# Antibody variants against ribonuclease P protein component 1

How does an antibody grip a surface where greasy and charged side chains sit side by side? This site on ribonuclease P protein component 1 spans β-strands and neighbouring loops, mixing isoleucine, leucine and histidine with glutamates and aspartates. Burying the nonpolar groups is favorable, but stripping water from the carboxylates has a cost.

Target: MTDTINMPWISRILHITNSSDPTLEGISGLILNETKKTILIESEGKDLLLAKNIIQFTLDDDDDDEIDGKLVSQRPEDRINKKYRRN

Starting antibody Fv: VH: QVQLVQSGAEVKKPGASVKVSCKAFGYTFTNYHIHWVRQAPGQGLEWVGWIYAYNGNTRYAQKFQGRVTMTRDTSISTAYMELSRLRSDDTAVYYCARNHGRASPLGLAYWGQGTMVTVSS VL: DIQMTQSPSSVSASVGDRVTIACQASQSVIIYLNWYQQRPGKAPQLLIYKASTLHSGVPSRFSGSGSGTDFTLTINSLQPEDFATYYCQQSLRLPQTFGGGTKLEIK

Computed backbone of the complex, before any changes:
């Protein structure tokens, strides 16, 4: 489904597939909050504040629907209503 | 079909090391964690640790820290667990397992057949 | 570490019975609670993940419920193949931890 980008993300599990910070790759966590430029997750008992523009990630069971954080650097309300190109 | 195939049973003396392999089939090996879980005879399940196949990053349960090393070889889609300074209470079946999905908090949907490691004098 | 307390440790039941198994976490695991079935000499098999989501191929007589610290596995209308040991597991925090198991035996 292509609509994951347009859904609310709080309480979903984020999994980082790629990052310019390689120490982030493979980290998963529960999304606690989202801003224009960041996603806050709880991972392994700690809060991590992630810059959207340095990660690619999946949500929940959507293993093949990778989201490029650079393309979703909007406020949540704007992201939910935005039309995204898939190429 | 997702399948994990483990190396055969091992008999070791106290103080030795053992290395168990887990070969993955039917999925993109680098997208997932491989977990290691052990079960002593007649006992419950105990998480040993995981490795993220993409980059080789590991996390171990504290009781095994310093004695366990998890590695992988992405060219042959194989994960390894090595346990050193073996004691009799390390006698157990050691399983490798993969999560249902790419996110590591998801349940362990795919399990190897298990590898019996027996530590006796 | 999060301690997982499973009760009862064993249950005797007959084919057709309804069985409920409880699992309690020492601190909240939200919904990151999984259930496994293990037959003697076999690897565990995933039944339920995220507290209540049935894994593919698992019969609908299995169900899971709960959140936070208190979780339940329910088996409606037991079948002969359901006589096994059941484990809960929290997967939110490291180390991931399992309950002590519940052995379900034929009466």
């Amino acid at each position: 489904m292509t609509d994951t980008i347009n859904m609310p993300w709080i309480s979903r599990i984020l999994h980082i597939t790629n990052s310019s910070d390689p120490t982030l790759e493979g980290i998963s966590g529960l999304i606690l909050n989202e801003t224009k430029k960041t996603i806050l997750i709880e991972s392994e008992g700690k809060d991590l504040l992630l810059a959207k523009n340095i990660i690619q990630f999946t949500l929940d069971d959507d293993d093949d629907d990778e989201i490029d954080g650079k393309l979703v650097s909007q406020r949540p309300e704007d992201r939910i209503n935005k039309k995204y190109r898939r190429n | 079909q997702v399948q994990l195939v483990q190396s055969g049973a091992e008999v070791k003396k106290p103080g030795a090391s053992v290395k168990v392999s887990c070969k993955a089939f039917g999925y993109t090996f680098t997208n997932y964690h491989i977990h290691w879980v052990r079960q002593a005879p007649g006992q419950g399940l105990e998480w040993v640790g995981w490795i993220y196949a993409y980059n080789g990053n590991t996390r171990y349960a504290q009781k095994f820290q310093g004695r366990v090393t998890m590695t992988r070889d992405t060219s042959i889609s194989t994960a390894y667990m090595e346990l050193s300074r073996l004691r009799s209470d390390d006698t157990a079946v050691y399983y490798c397992a993969r999560n249902h999905g790419r996110a590591s908090p998801l349940g362990l949907a795919y399990w190897g057949q298990g590898t019996m490691v027996t530590v006796s004098s | 570490d999060i301690q997982m307390t499973q009760s009862p440790s064993s249950v005797s039941a007959s084919v057709g019975d309804r069985v409920t198994i409880a699992c309690q976490a020492s601190q909240s695991v939200i919904i990151y609670l999984n259930w496994y079935q293990q037959r003697p000499g076999k690897a565990p098999q995933l039944l339920i993940y995220k507290a209540s989501t049935l894994h593919s191929g698992v019969p609908s007589r299995f169900s899971g419920s709960g959140s936070g610290t208190d979780f339940t596995l329910t088996i409606n209308s037991l079948q002969p193949e359901d006589f096994a040991t059941y484990y809960c597991q929290q997967s939110l925090r490291l180390p991931q931890t399992f309950g002590g198991g519940t052995k379900l035996e034929i009466k």

All structures and binding outcomes here are predicted, with nothing measured. Binder residues carry H: (heavy) or L: (light) and are numbered sequentially along each chain, not by an antibody scheme. Unprefixed residues belong to the target. Each design is built on, and compared with, the best so far, called the working design.

## Design 1: L:R93M

L:R93 in CDR-L3 forms a salt bridge with E42. My read on the L:R93M prediction: probably a large loss in affinity. No reliable binding pose emerges. Methionine keeps much of the length but none of the charge, so the broken ion pair is the likely cause.

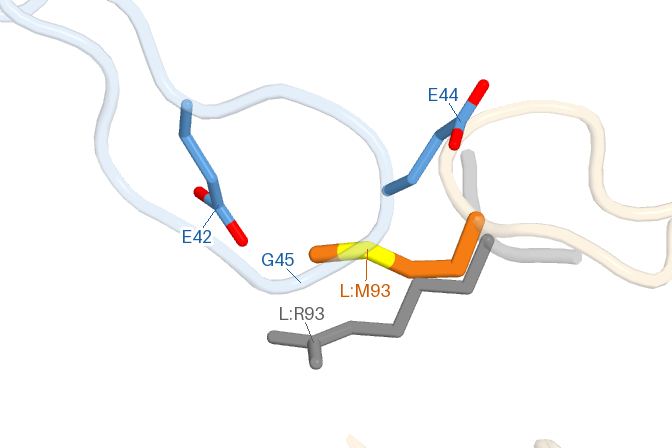
L:R93M is overlaid on the earlier pose, with the old side chain gray, the new one orange and target residues E42, E44 and G45 blue. The close-ups each come from a single predicted structure, whose polar contacts are dashed; some don't hold up in repeat predictions, and the text doesn't count them.

## Design 2: L:L92Y

Neighbouring L:L92 has no consistent contact with the target. The L:L92Y variant is predicted to be a far worse binder than the working design. Its placement is uncertain, and no lost contact explains this, though the ring may be too bulky.

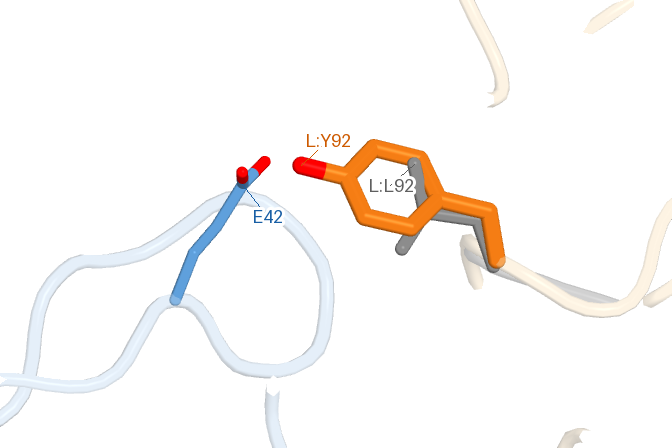
L:L92Y is overlaid on the earlier pose beside E42.

## Design 3: H:R102N

H:R102 in CDR-H3 lies against H15, T17 and D63, hydrogen-bonds to H15 and D63, and pairs with E66. Set against the working design, H:R102N shows far inferior computed binding. The complex cannot be modelled with confidence. Asparagine may be too short to span this surface, and it also lacks the charge.

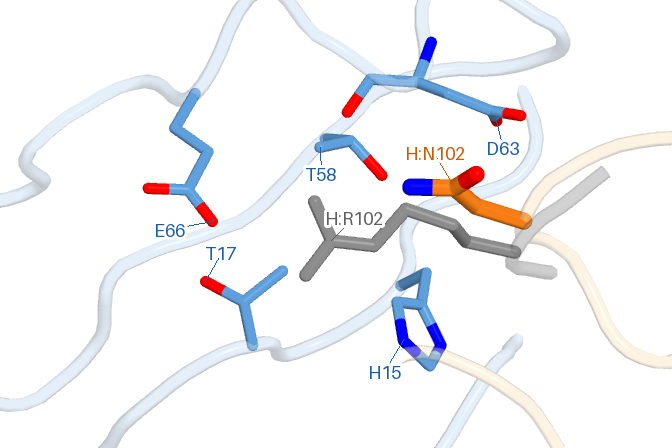
H:R102N is overlaid on the earlier pose near H15, T17, D63 and E66.

## Design 4: H:Y52T + H:P105I

H:Y52 in CDR-H2 covers H15, E25 and G26, while H:P105 in CDR-H3 rests on I13 and S28. The double mutant's modelled affinity appears much lower, and it has no dependable pose. Losing the aromatic surface or proline's hold on the loop could be responsible.

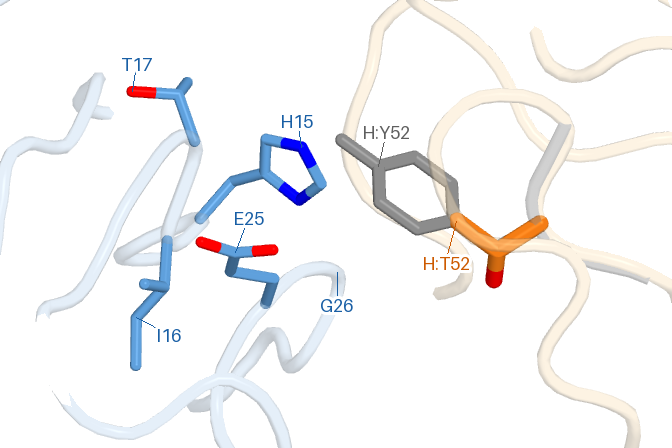
H:Y52T is overlaid on the earlier pose near H15, E25 and G26.

## Design 5: H:N57S

H:N57 in CDR-H2 only grazes E25. The model suggests that H:N57S leaves recognition about the same. Serine makes no lasting contact, so the position looks peripheral. The starting Fv remains the working design.

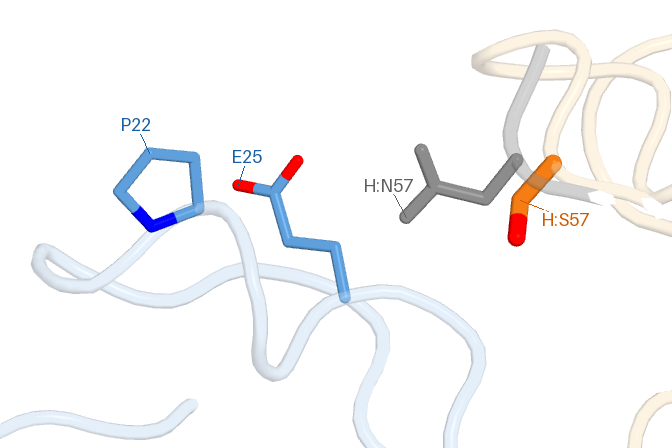
H:N57S is shown with P22 and E25.

## Design 6: H:G101D

H:G101 in CDR-H3 just brushes D63. H:G101D produces much looser predicted binding, with no trustworthy pose. A carboxylate beside the acidic D60–D63 loop probably meets repulsion, and the backbone may also need glycine's flexibility.

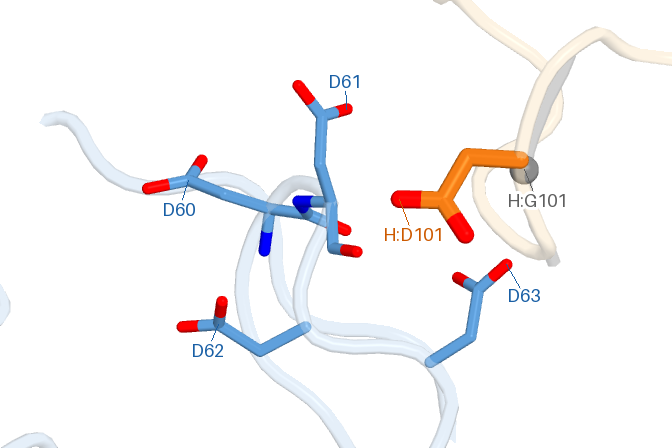
H:G101D is overlaid on the earlier pose beside D60, D61, D62 and D63.

## Design 7: H:A103Q + L:Y49D

H:A103 in CDR-H3 lightly contacts I13, H15 and S28, and framework residue L:Y49 hydrogen-bonds to D61. From the prediction, I read a probable steep loss in affinity. The binding mode is unresolved. Glutamine may crowd the strands, or aspartate may repel D61.

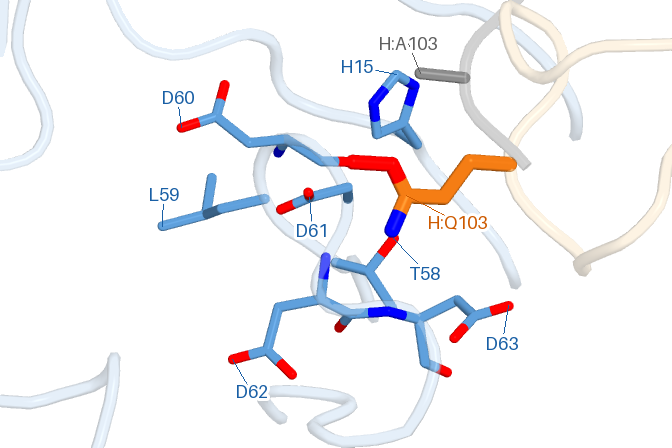
H:A103Q is shown with H15, T58, D60 and D63.

## Design 8: H:Y54K

H:Y54 in CDR-H2 leans against E25. The H:Y54K variant is predicted to be a better binder and becomes the working design. Lysine forms a salt bridge with E25 and a hydrogen bond to the T17 backbone. A flexible cation probably suits this acidic, polar edge better than a ring does.

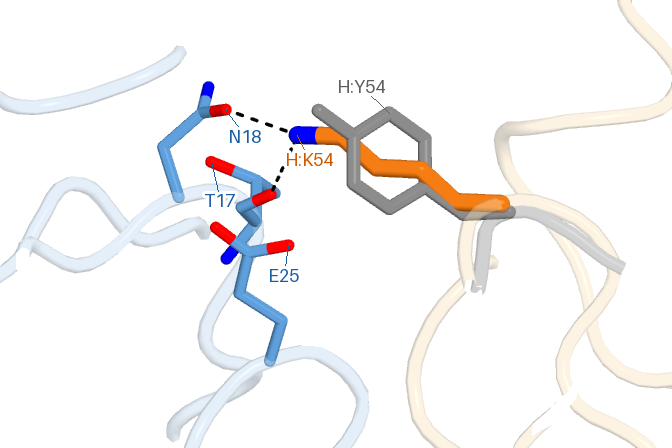
H:Y54K is shown with T17, N18 and E25.

## Design 9: H:Y52K + L:Y49F

H:Y52 sits over H15, E25 and G26, and L:Y49 hydrogen-bonds to D61. Against the working design, this pair's computed binding is far inferior, and no convincing complex forms. Lysine gives up the flat ring and phenylalanine the hydroxyl, either of which could matter.

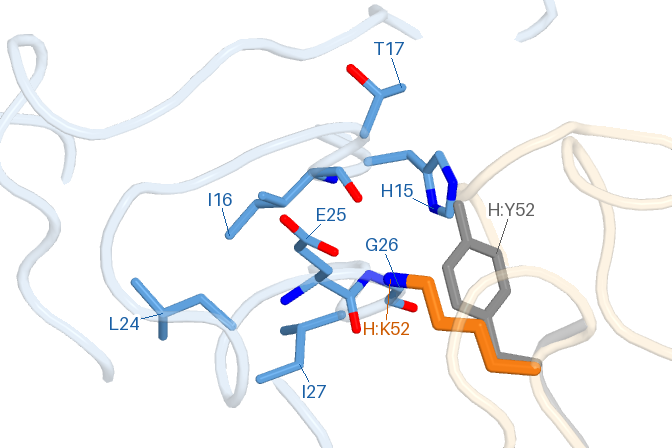
H:Y52K is overlaid on the earlier pose near H15, E25 and G26.

## Design 10: H:Y52S + H:N55Y

Both sites face E25: H:Y52 touches it along with H15 and G26, and H:N55 hydrogen-bonds to its backbone. The variant's modelled affinity seems much lower, and its pose is undetermined. Every replacement of H:Y52 so far accompanies a collapse, which implicates the ring, although none tests it alone.

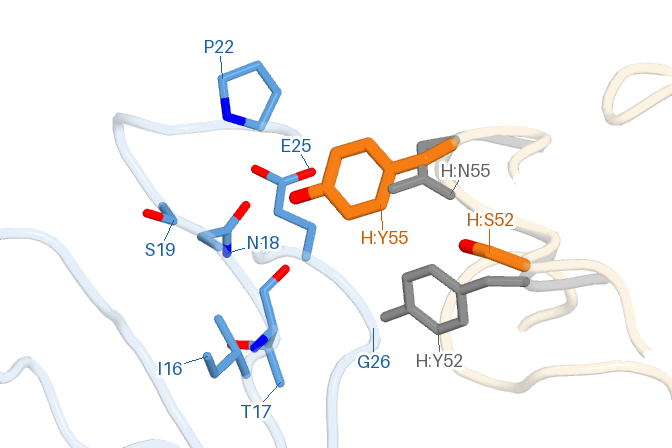
H:Y52S + H:N55Y is overlaid on the earlier pose near T17, P22, E25 and G26.

## Design 11: H:A103Q + H:P105W

H:A103 skims I13, H15, S28 and D60, while H:P105 contacts I13 and S28. The model suggests that the pair hinders recognition. Glutamine hydrogen-bonds to the I13 and D60 backbones, and tryptophan extends to G29 and L30. However, the H:Y32–D63 and H:S104–S28 hydrogen bonds disappear, as does the H:Y52–H15 contact. The added bulk probably displaces its neighbours.

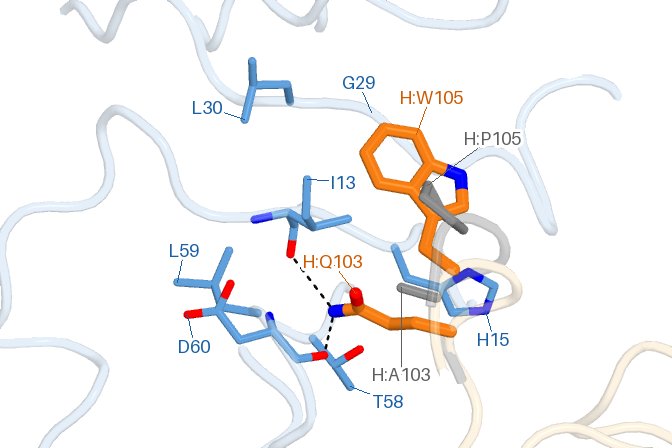
H:A103Q + H:P105W is shown with I13, H15, G29, L30 and D60.

## Design 12: H:H100V

H:H100 in CDR-H3 has marginal contact with D61 and D63. H:H100V produces roughly equivalent predicted binding and is not kept. Valine grazes D63, H:A103 settles onto H15, and H:S104 loses a hydrogen bond to S28. These small shifts may cancel.

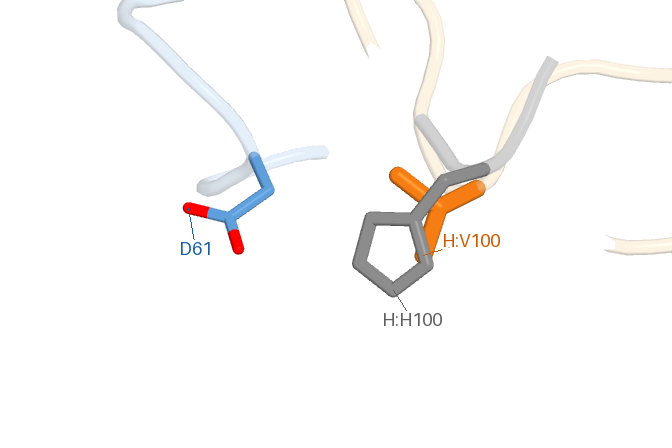
H:H100V is shown with D61.

## Design 13: H:H33A

H:H33 in CDR-H1 rests against G26. My reading of the H:H33A model is a probable loss in affinity. Alanine falls short of the target, and new contacts from H:K54 to E25 and H:N55 to P22 apparently fail to compensate. Covering a target glycine likely needs a side chain with more reach.

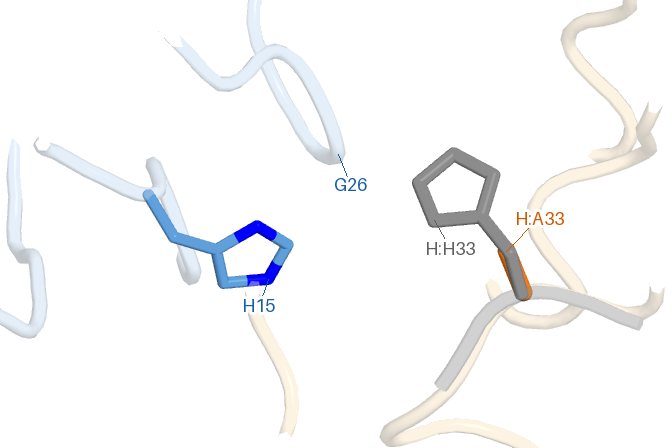
H:H33A is shown with H15 and G26.

## Design 14: L:Y32V

L:Y32 in CDR-L1 contacts I13 in the working design. The L:Y32V variant is predicted to be a better binder and is carried forward. Valine meets L30, H:A103 closes onto H15, H:Y32 leans on D63, and H:L106 shifts from D61 to D60, although hydrogen bonds to E25 and S28 are lost. The smaller side chain may let the heavy chain seat more closely.

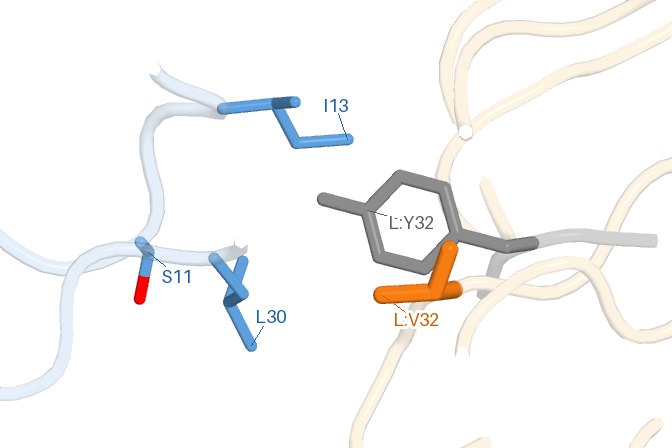
L:Y32V is shown with S11, I13 and L30.

## Design 15: H:R102Q + L:I30K

H:R102 now contacts H15, T17 and D63, with no E66 salt bridge, and L:I30 in CDR-L1 touches L30. Set against the working design, the pair shows superior computed binding, so both mutations are kept.

Glutamine retains H15 and D63 and adds a hydrogen bond to T58, perhaps through reach that asparagine lacks. Lysine lies along L30 and L32 and forms a salt bridge with E42, using both its aliphatic stem and its charged tip. Either mutation, or both, may supply the gain.

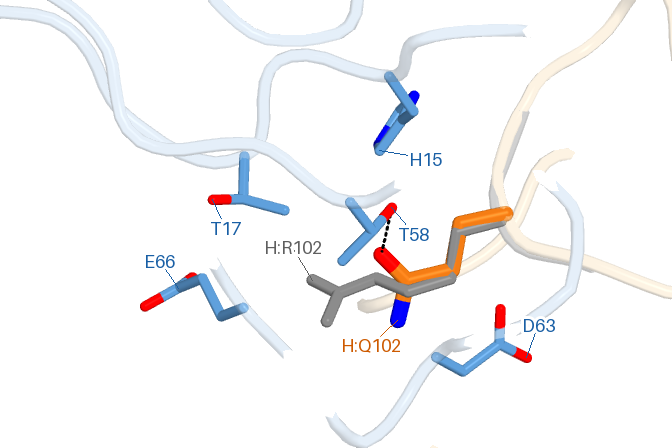
H:R102Q is shown with H15, T17, T58, D63 and E66.

## Design 16: H:A103Y

H:A103 now nestles against H15. With H:A103Y, the modelled affinity appears much lower. Tyrosine reaches I13, H15 and D60 and hydrogen-bonds to T58 and the L59 backbone. Meanwhile, the H:S104–S28 and L:K50–S11 hydrogen bonds break, and H:Y32 stops leaning on D63. The ring probably wedges the interface apart despite its own contacts.

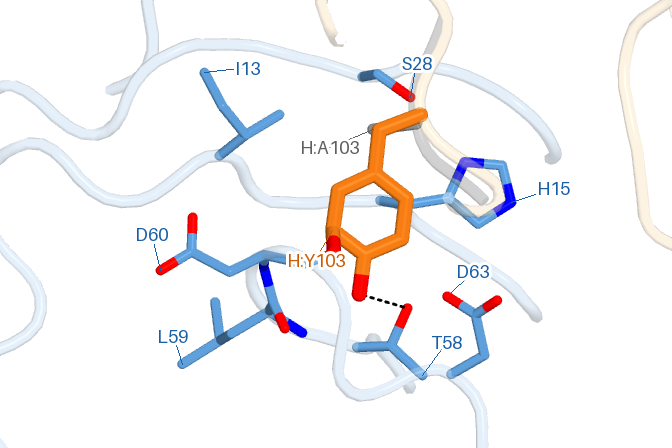
H:A103Y is shown with I13, H15, T58, L59 and D60.

## Design 17: L:I31P + L:L92E

L:I31 in CDR-L1 contacts L30, and L:L92 now rests on E42. The model suggests that these mutations hinder recognition. Proline scarcely reaches L30, L:K30 loses touch with L32, and the new glutamate sits close to E42. Charge repulsion and poorer nonpolar contact are both plausible causes.

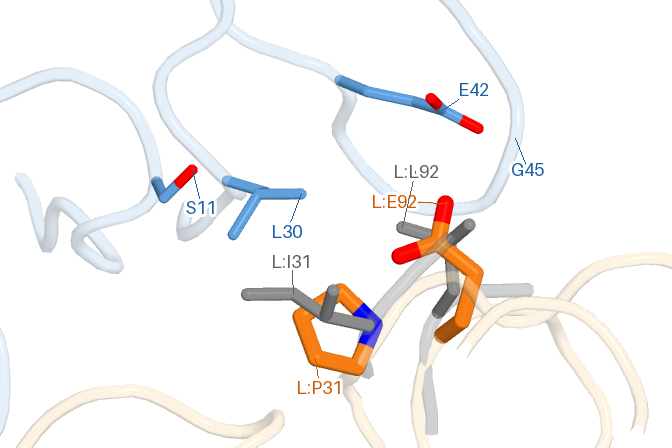
L:I31P + L:L92E is shown with S11, L30, E42 and G45.

## Design 18: H:S104L + L:L94I

H:S104 in CDR-H3 hydrogen-bonds to S28 through its backbone, and L:L94 in CDR-L3 lies against E44. Together the mutations produce much looser predicted binding. Both contacts survive, while H:W50 engages E44 and H:K54 no longer lies against E25. These changes do not explain so large a drop.

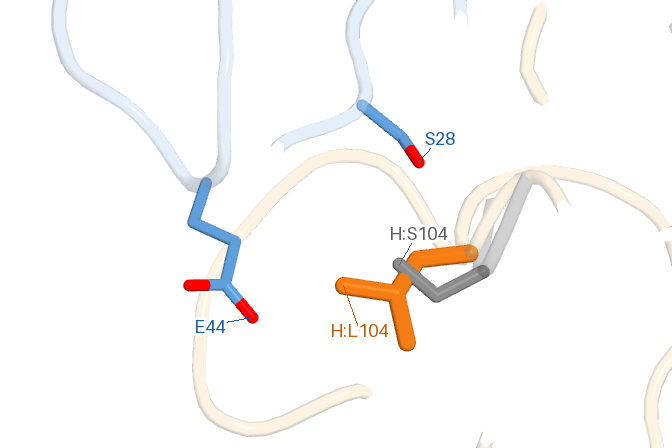
H:S104L is shown with S28 and E44.

## The final design

Design 15 is the best overall. It carries H:Y54K + H:R102Q + L:I30K + L:Y32V and is predicted to bind far better than the starting Fv.

Final sequence: VH: QVQLVQSGAEVKKPGASVKVSCKAFGYTFTNYHIHWVRQAPGQGLEWVGWIYAKNGNTRYAQKFQGRVTMTRDTSISTAYMELSRLRSDDTAVYYCARNHGQASPLGLAYWGQGTMVTVSS VL: DIQMTQSPSSVSASVGDRVTIACQASQSVKIVLNWYQQRPGKAPQLLIYKASTLHSGVPSRFSGSGSGTDFTLTINSLQPEDFATYYCQQSLRLPQTFGGGTKLEIK

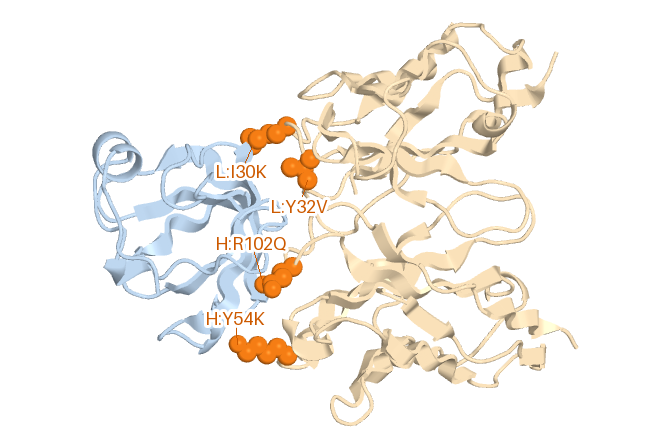
The final complex shows the target in pale blue and the binder in pale orange, with side chains that differ from the start as orange spheres.

## What this target wants from a binder

The predictions favor cations placed against the target's acids: H:K54 at E25, H:R59 at E44, L:K50 at D60, and L:K30 and L:R93 at E42. Over the strands, they favor compact nonpolar side chains, with H:A103 on H15, H:P105 and H:L106 on I13, and L:I31 and L:V32 on L30. They also favor keeping the rings of H:Y52 and H:H33 near G26, and a long polar side chain at H:102 that reaches H15 and D63. H:N57 and H:H100 tolerate the substitutions tried.

The models argue against removing the charge of L:R93, enlarging H:A103, putting tyrosine at L:92, or adding acids near D60–D63 or E42, though the evidence on acids comes partly from paired mutations. A bulky residue can gain contacts of its own and still lower predicted affinity, so the fit of its neighbours matters too.